# Minibinder variants against the PpiC domain of Burkholderia lata SurA

An asparagine on a lysine-rich helix marks the binding site on the PpiC domain of the chaperone SurA from Burkholderia lata. A neighbouring helix adds further lysines, glutamines and a small nonpolar patch.

Target sequence: QQDLRFQHIFIKAPTNAPQADIEAAQKKADALLQQAKSGADFEKLAKNNSEANDAKKGGDLGFKAPSALPADVVDAASKLRPGQVNPTLIRVPDGFEIVRLVD

Starting 90-residue minibinder: NFMKEAEALQDIIVDIKDAIDDGDYAKARKILNSKEAAKQVKKLKELKKSNEELVKKTPAGSPEAEEYEEKVDIAAIVLENHEKLEKLLQ

Folding the sequences together gives this model.
Amino acid sequence: QQDLRFQHIFIKAPTNAPQADIEAAQKKADALLQQAKSGADFEKLAKNNSEANDAKKGGDLGFKAPSALPADVVDAASKLRPGQVNPTLIRVPDGFEIVRLVD
Amino acid sequence: NFMKEAEALQDIIVDIKDAIDDGDYAKARKILNSKEAAKQVKKLKELKKSNEELVKKTPAGSPEAEEYEEKVDIAAIVLENHEKLEKLLQ
């Protein structure tokens, strides 16, 4: 099993949050996704916007075994080419994920 | 173009955040209060307003209106990130 290197941007929106907060988070995440898909510097986007602890590292998740990652992220990443940003947001229980396969 | 101006302010924001991460709050405040930062904030605010006006002149739901709305949303995000740094570094 090959380890994969990912970058991500996480926008907080728990499933039980008020609907208006979820909608605002999704709108923000959608705008960030469009910037990333248009070729914006993913590391800068993560540093500026991600609410994950790795934001200061440009959203770098490092090389990880697939078993160490959420199943939805692994599934989405398995369909990406190196350098590609996942074309849709990934909804996880705590928010929205934008994922990029580095190498 | 719009993305170039948005990226210019995003670069300034990264520089401020890097200075904060280094513990150099004097440098962070100097960058925040620089003429260059003020110029980029003004430019992006003007671009946001221009795109808001274009949304009003364009049929709702059209591909053109969606593009202008995206630009408004991007500008709002970048400007909000700058405003948060203003509050942090008061």

That asparagine, target N48, meets binder helices 1 and 4. Helix 1 also runs past target K44 and K47, while helix 4 faces target K27, K28, Q35 and N49. All structures and binding outcomes described here come from computation rather than experiment. Each mutant is compared with the parent sequence, meaning the best design up to that point.

(1) Q10S seems not to matter for predicted binding. In helix 1, the glutamine only grazes target Q35, L45 and N48. The serine mutant gains a backbone hydrogen bond to N48, and binder D11 settles against target K44, but neither brings a clear benefit. Q10 stays.

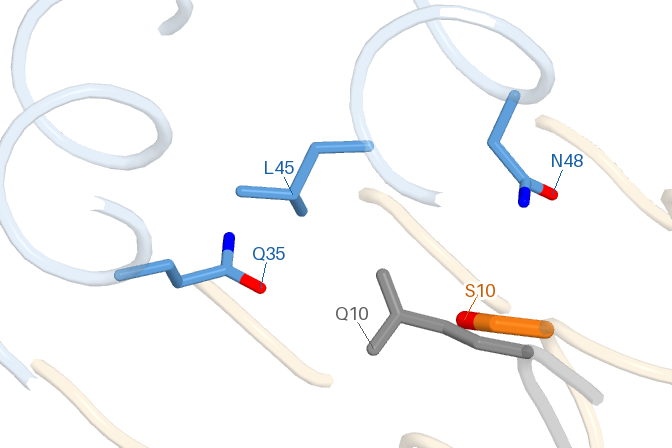
Q10S beside target Q35, L45 and N48, with the old side chain in gray, the new one in orange and target residues in blue. The close-ups each come from a single predicted structure, whose polar contacts are dashed; only those that persist from model to model count as bonds in the text.

(2) The V14D mutant is predicted to bind the target worse. The helix 1 valine rests against target K44 and K47, whereas the mutant cannot be placed reliably on the target. Although aspartate complements lysine in charge, this position probably meets the lysines' hydrocarbon stems. V14 is retained.

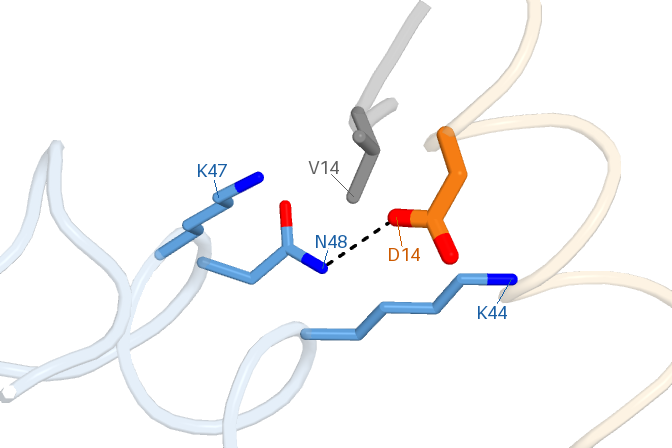
V14D with target K44, K47 and N48.

(3) With D73E, the binder is predicted to outperform the parent sequence. The helix 4 aspartate forms a salt bridge with target K27. Glutamate keeps it and also lies against K27 and A31, suggesting that the extra methylene supplies useful packing. Elsewhere, binder D11 gains contact with target K44, and binder D18 pairs with target K47. D73E is carried forward.

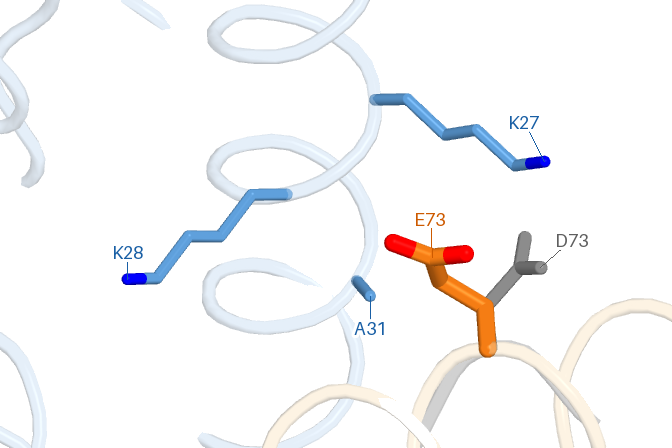
D73E with target K27, K28 and A31.

(4) E70M seems to help predicted binding greatly. The helix 4 glutamate touches only target Q34, while methionine spreads across D30, A31 and Q34. Its flexible, nonpolar chain probably covers this helical surface better. Helix 1 contacts also shift: among other changes, binder E7 meets target A40 and binder V14 leaves target K47. E70M joins the parent sequence.

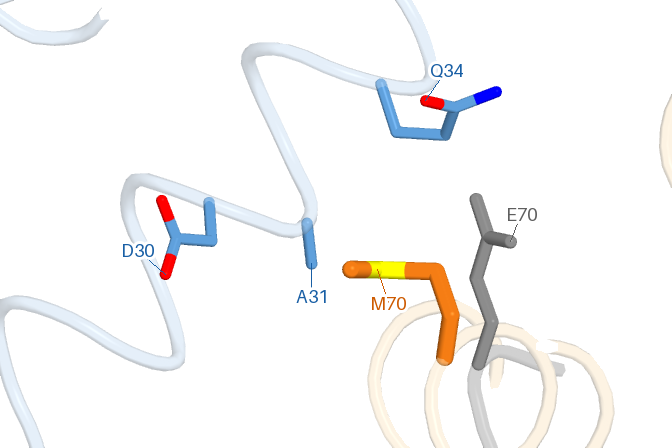
E70M with target D30, A31 and Q34.

(5) The I77W mutant is expected to bind far worse. Isoleucine in helix 4 sits against target K28, and with tryptophan no dependable bound arrangement emerges. The indole ring may be too bulky for the space between the helices. I77 remains.

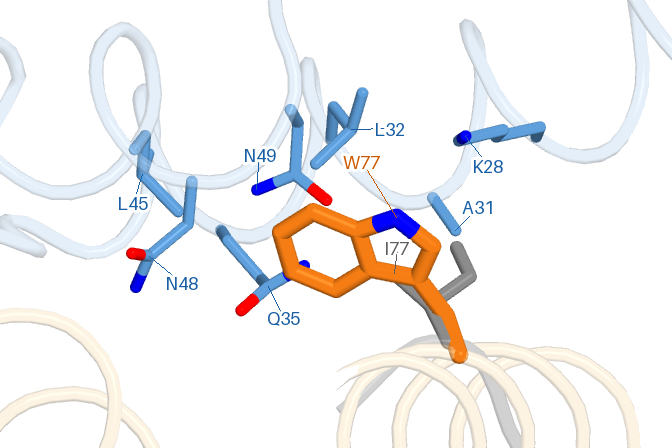
I77W laid onto the parent's pose, with nearby target residues including K28, A31, L32 and N49.

(6) With E73L, the modelled binder performs like the parent sequence. Both side chains lie against target K27 and A31, and the glutamate no longer shows its salt bridge in this parent. Reach and packing therefore appear to matter more here than charge. E73 is kept.

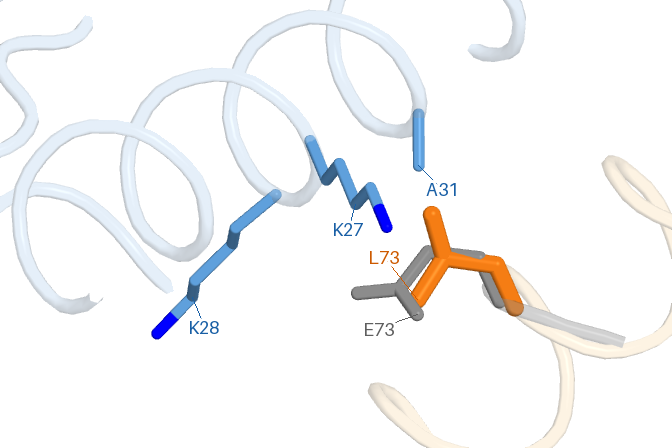
E73L with target K27, K28 and A31.

(7) Q10D seems to help binding in the prediction. In this parent, the glutamine hydrogen-bonds to target Q35 and has a backbone hydrogen bond with N48. Aspartate gives up Q35, keeps the backbone bond and adds a further hydrogen bond to N48. The shorter chain plausibly positions its polar end better for that asparagine. Q10D is carried forward.

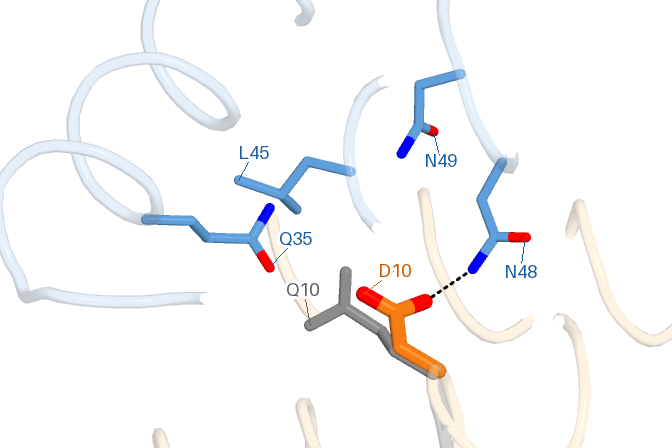
Q10D with target Q35, L45, N48 and N49.

(8) The V14P mutant is computed to bind worse. Proline keeps valine's contact with target K44 and adds N48, while binder M3 and I77 gain packing. However, binder D11 no longer rests on K44, and binder N81 loses its bond to the N48 backbone. Proline lacks an amide hydrogen and may distort helix 1. The mutation is dropped.

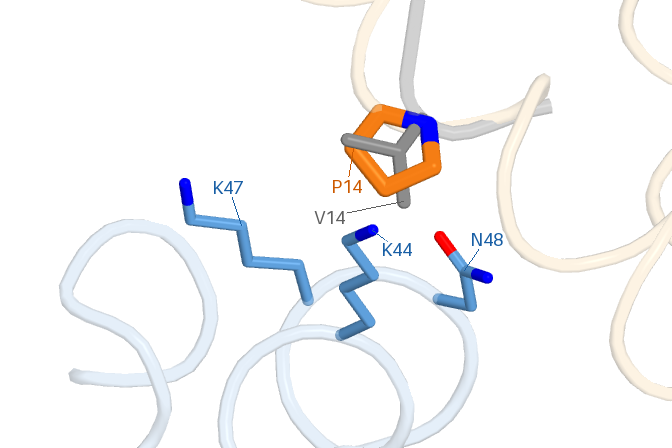
V14P with target K44, K47 and N48.

(9) With V14Q, the binder is predicted to fall far below the parent sequence. Glutamine lies against target K47 instead of K44, and binder I13 loses touch with target N48. Together with the aspartate and proline results, this suggests a need for a compact, nonpolar residue that a helix can accommodate. Valine stays.

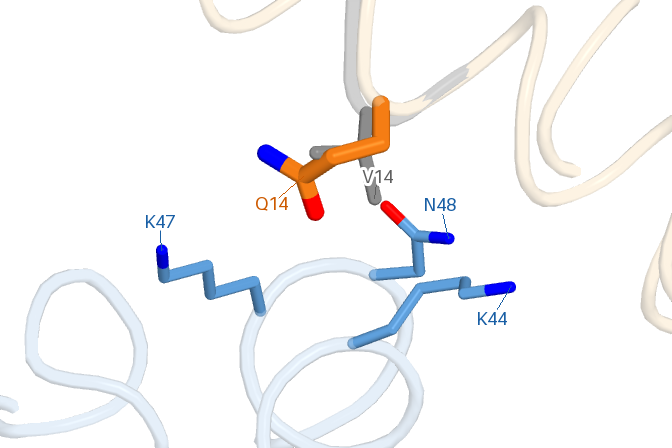
V14Q with target K44, K47 and N48.

(10) I74E seems to hurt predicted binding severely. The helix 4 isoleucine covers target A31 and Q35, but glutamate reaches only Q35. Binder M70 also loses target D30 and Q34, and binder D11 loses its packing against K44. A charge beside the alanine probably disrupts the nonpolar patch. I74 is retained.

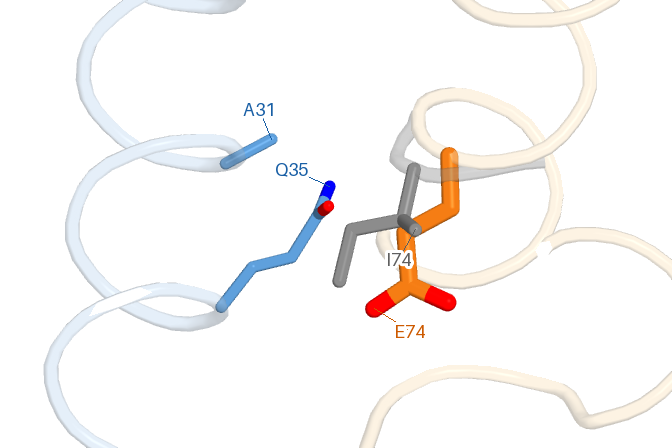
I74E with target A31 and Q35.

(11) The K17G mutant is expected to bind about as well as the parent sequence. The helix 1 lysine donates a hydrogen bond to the backbone of target K47, whereas glycine makes no lasting contact. That bond appears dispensable, but removing it gains nothing, so K17 stays.

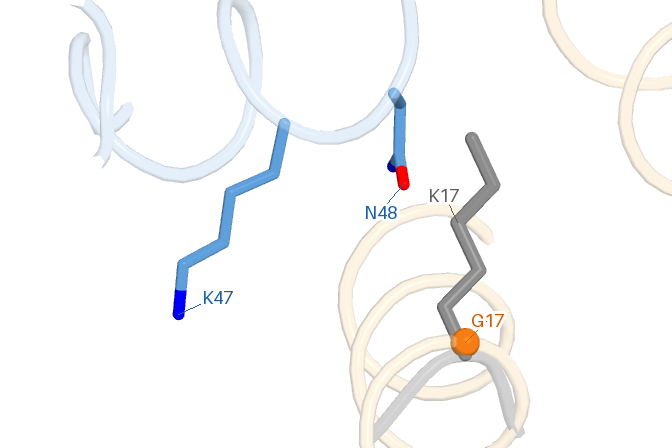
K17G with target K47 and N48.

(12) With I77P, the modelled binder underperforms the parent sequence by a wide margin. Isoleucine's contact with target K28 gives way to a complex of uncertain geometry. Proline probably disturbs helix 4 in the middle of its binding face, and it is not adopted.

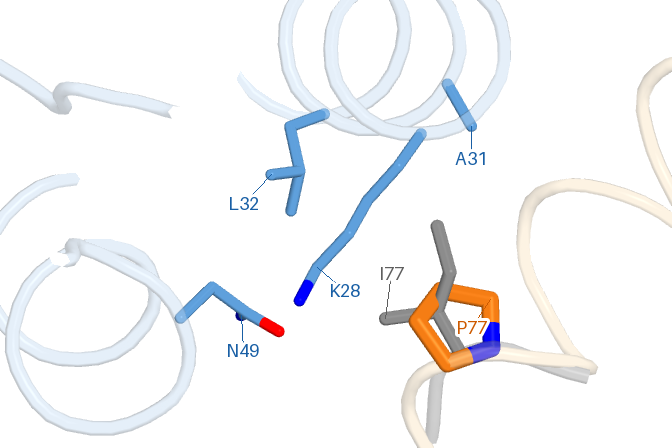
I77P with target K28, A31, L32 and N49.

(13) I77L seems to make little difference to predicted binding. Leucine preserves the contact with target K28 and adds L32, while binder E73 loses target A31. Set against tryptophan and proline, this suggests that a medium-sized aliphatic residue on an intact helix suffices. The parent sequence keeps I77.

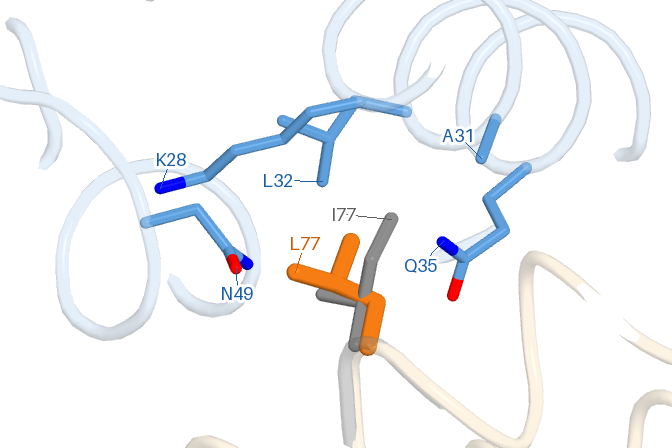
I77L with target K28, A31, L32, Q35 and N49.

(14) The N81E mutant is predicted to bind far worse. The helix 4 asparagine hydrogen-bonds to the backbone of target N48 and to N49, while the mutant finds no reliable placement. An amide can both donate and accept hydrogen bonds, so a longer carboxylate that only accepts is probably a poor substitute. N81 remains.

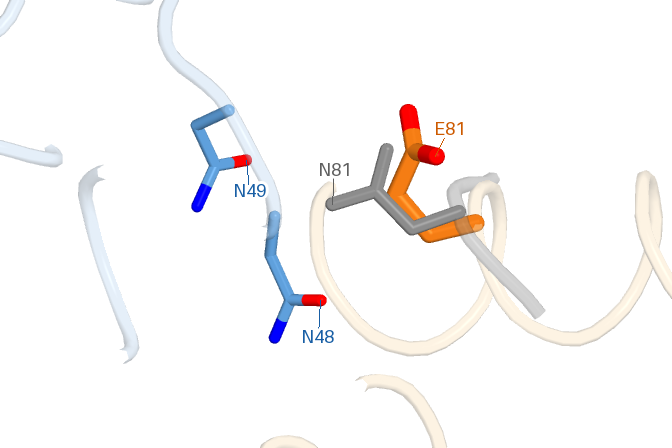
N81E with target N48 and N49.

(15) With N81S, the binder is computed to trail the parent sequence by a large margin. Serine only brushes target N48 and N49, and the asparagine's hydrogen bonds disappear. Its hydroxyl is apparently too short-reaching, suggesting that geometry matters as well as polarity. Asparagine is again kept.

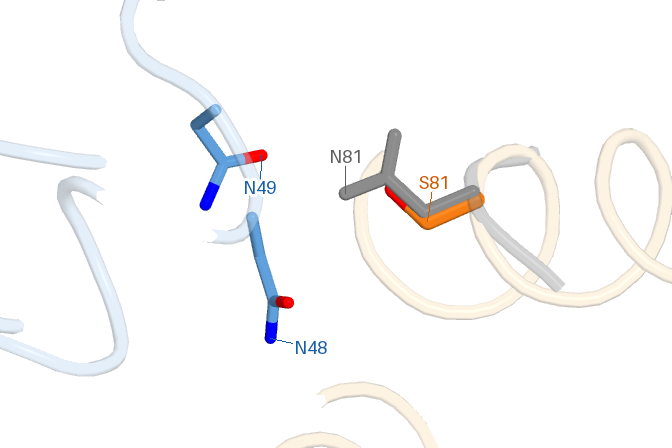
N81S with target N48 and N49.

(16) D11N seems not to affect modelled binding. The helix 1 aspartate lies against target K44 and forms a salt bridge with it. Asparagine keeps the packing and substitutes a hydrogen bond, so a neutral polar partner appears adequate. D11 stays.

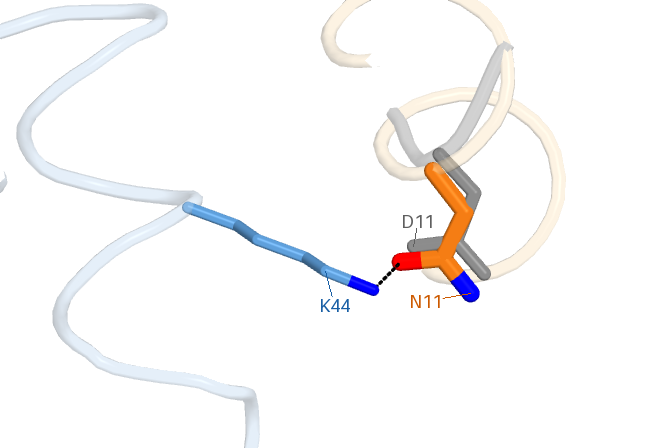
D11N with target K44.

(17) The I13M mutant is predicted to bind about as well as the parent sequence. The helix 1 isoleucine rests against target N48, which methionine only skims. Binder V14 regains contact with target K47, possibly offsetting the loss. I13 is retained.

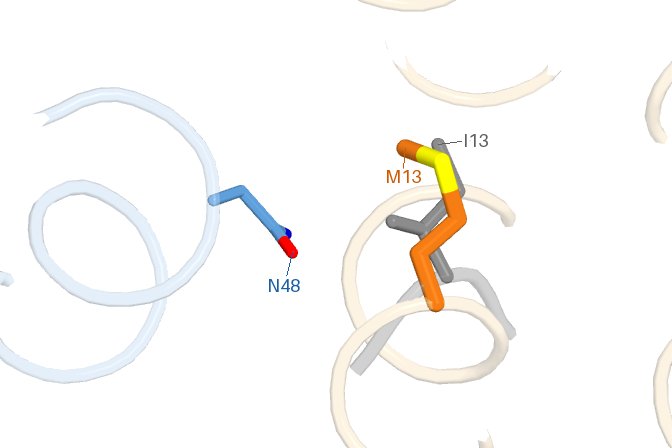
I13M with target N48.

(18) With D10N, the binder is expected to perform like the parent sequence. Asparagine keeps the backbone hydrogen bond with target N48 and trades aspartate's other N48 bond for one to Q35. Binder I74 also reaches target Q34. Side-chain length may thus count for more than charge at position 10. D10 stays.

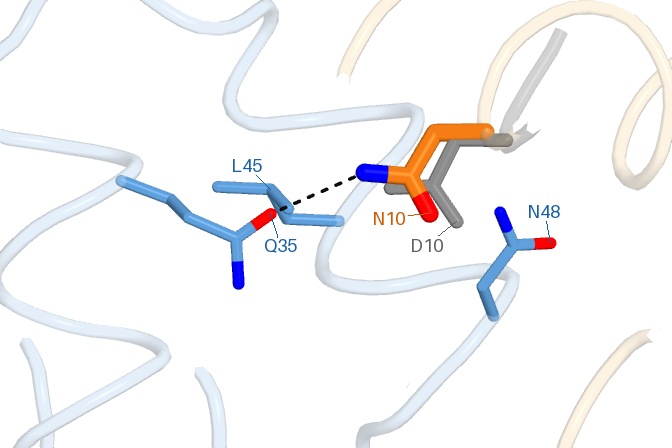
D10N with target Q35, L45 and N48.

(19) E7N seems to leave predicted binding about the same. The helix 1 glutamate lies against target A40, while asparagine makes only glancing contact with Q35 and A40. New contacts from binder M3 and D10 to target Q35, and from binder I77 to target L32, may compensate. E7 is kept.

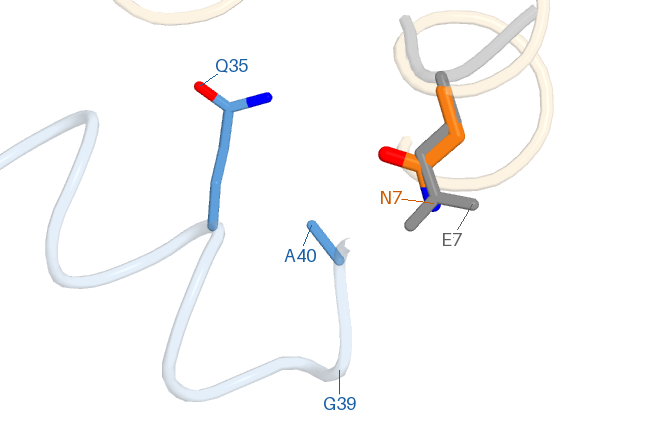
E7N with target Q35, G39 and A40.

The best design overall is Q10D/E70M/D73E. It is predicted to bind far better than the starting sequence, and its interface is modelled with confidence.

Final sequence: NFMKEAEALDDIIVDIKDAIDDGDYAKARKILNSKEAAKQVKKLKELKKSNEELVKKTPAGSPEAEEYEMKVEIAAIVLENHEKLEKLLQ

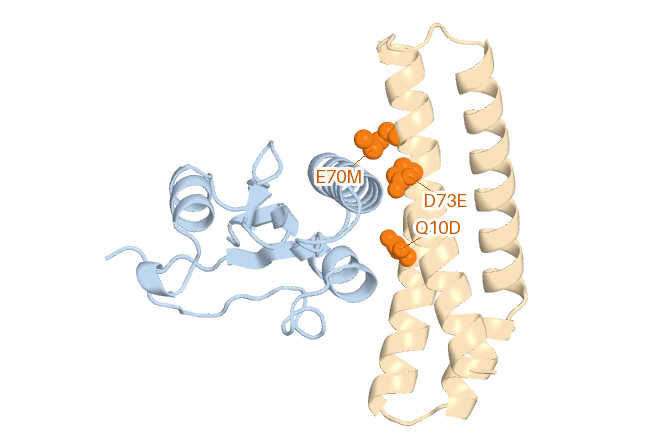
The final complex, with the target in pale blue, the binder in pale orange and the Q10D/E70M/D73E side chains as orange spheres.

The predictions favor a binder whose helix 4 covers the surface around target A31 and K28 with hydrocarbon. This means methionine at binder position 70, glutamate or leucine at 73, isoleucine at 74, and isoleucine or leucine at 77. Around target N48 and N49, they favor closely fitted hydrogen bonding, from asparagine at binder position 81 and aspartate or asparagine at 10. Target K44 is best met by valine at binder position 14, with aspartate or asparagine at 11. Binder positions 7, 13 and 17 each tolerate the substitution tested.

The predictions disfavor proline at binder positions 14 and 77, a bulky ring at 77, and acidic or polar replacements for the nonpolar residues at 14 and 74. They also disfavor exchanging the amide at 81 for a shorter hydroxyl or a longer acid. Despite the site's many lysines, packing and hydrogen-bond geometry appear to matter more than added negative charge.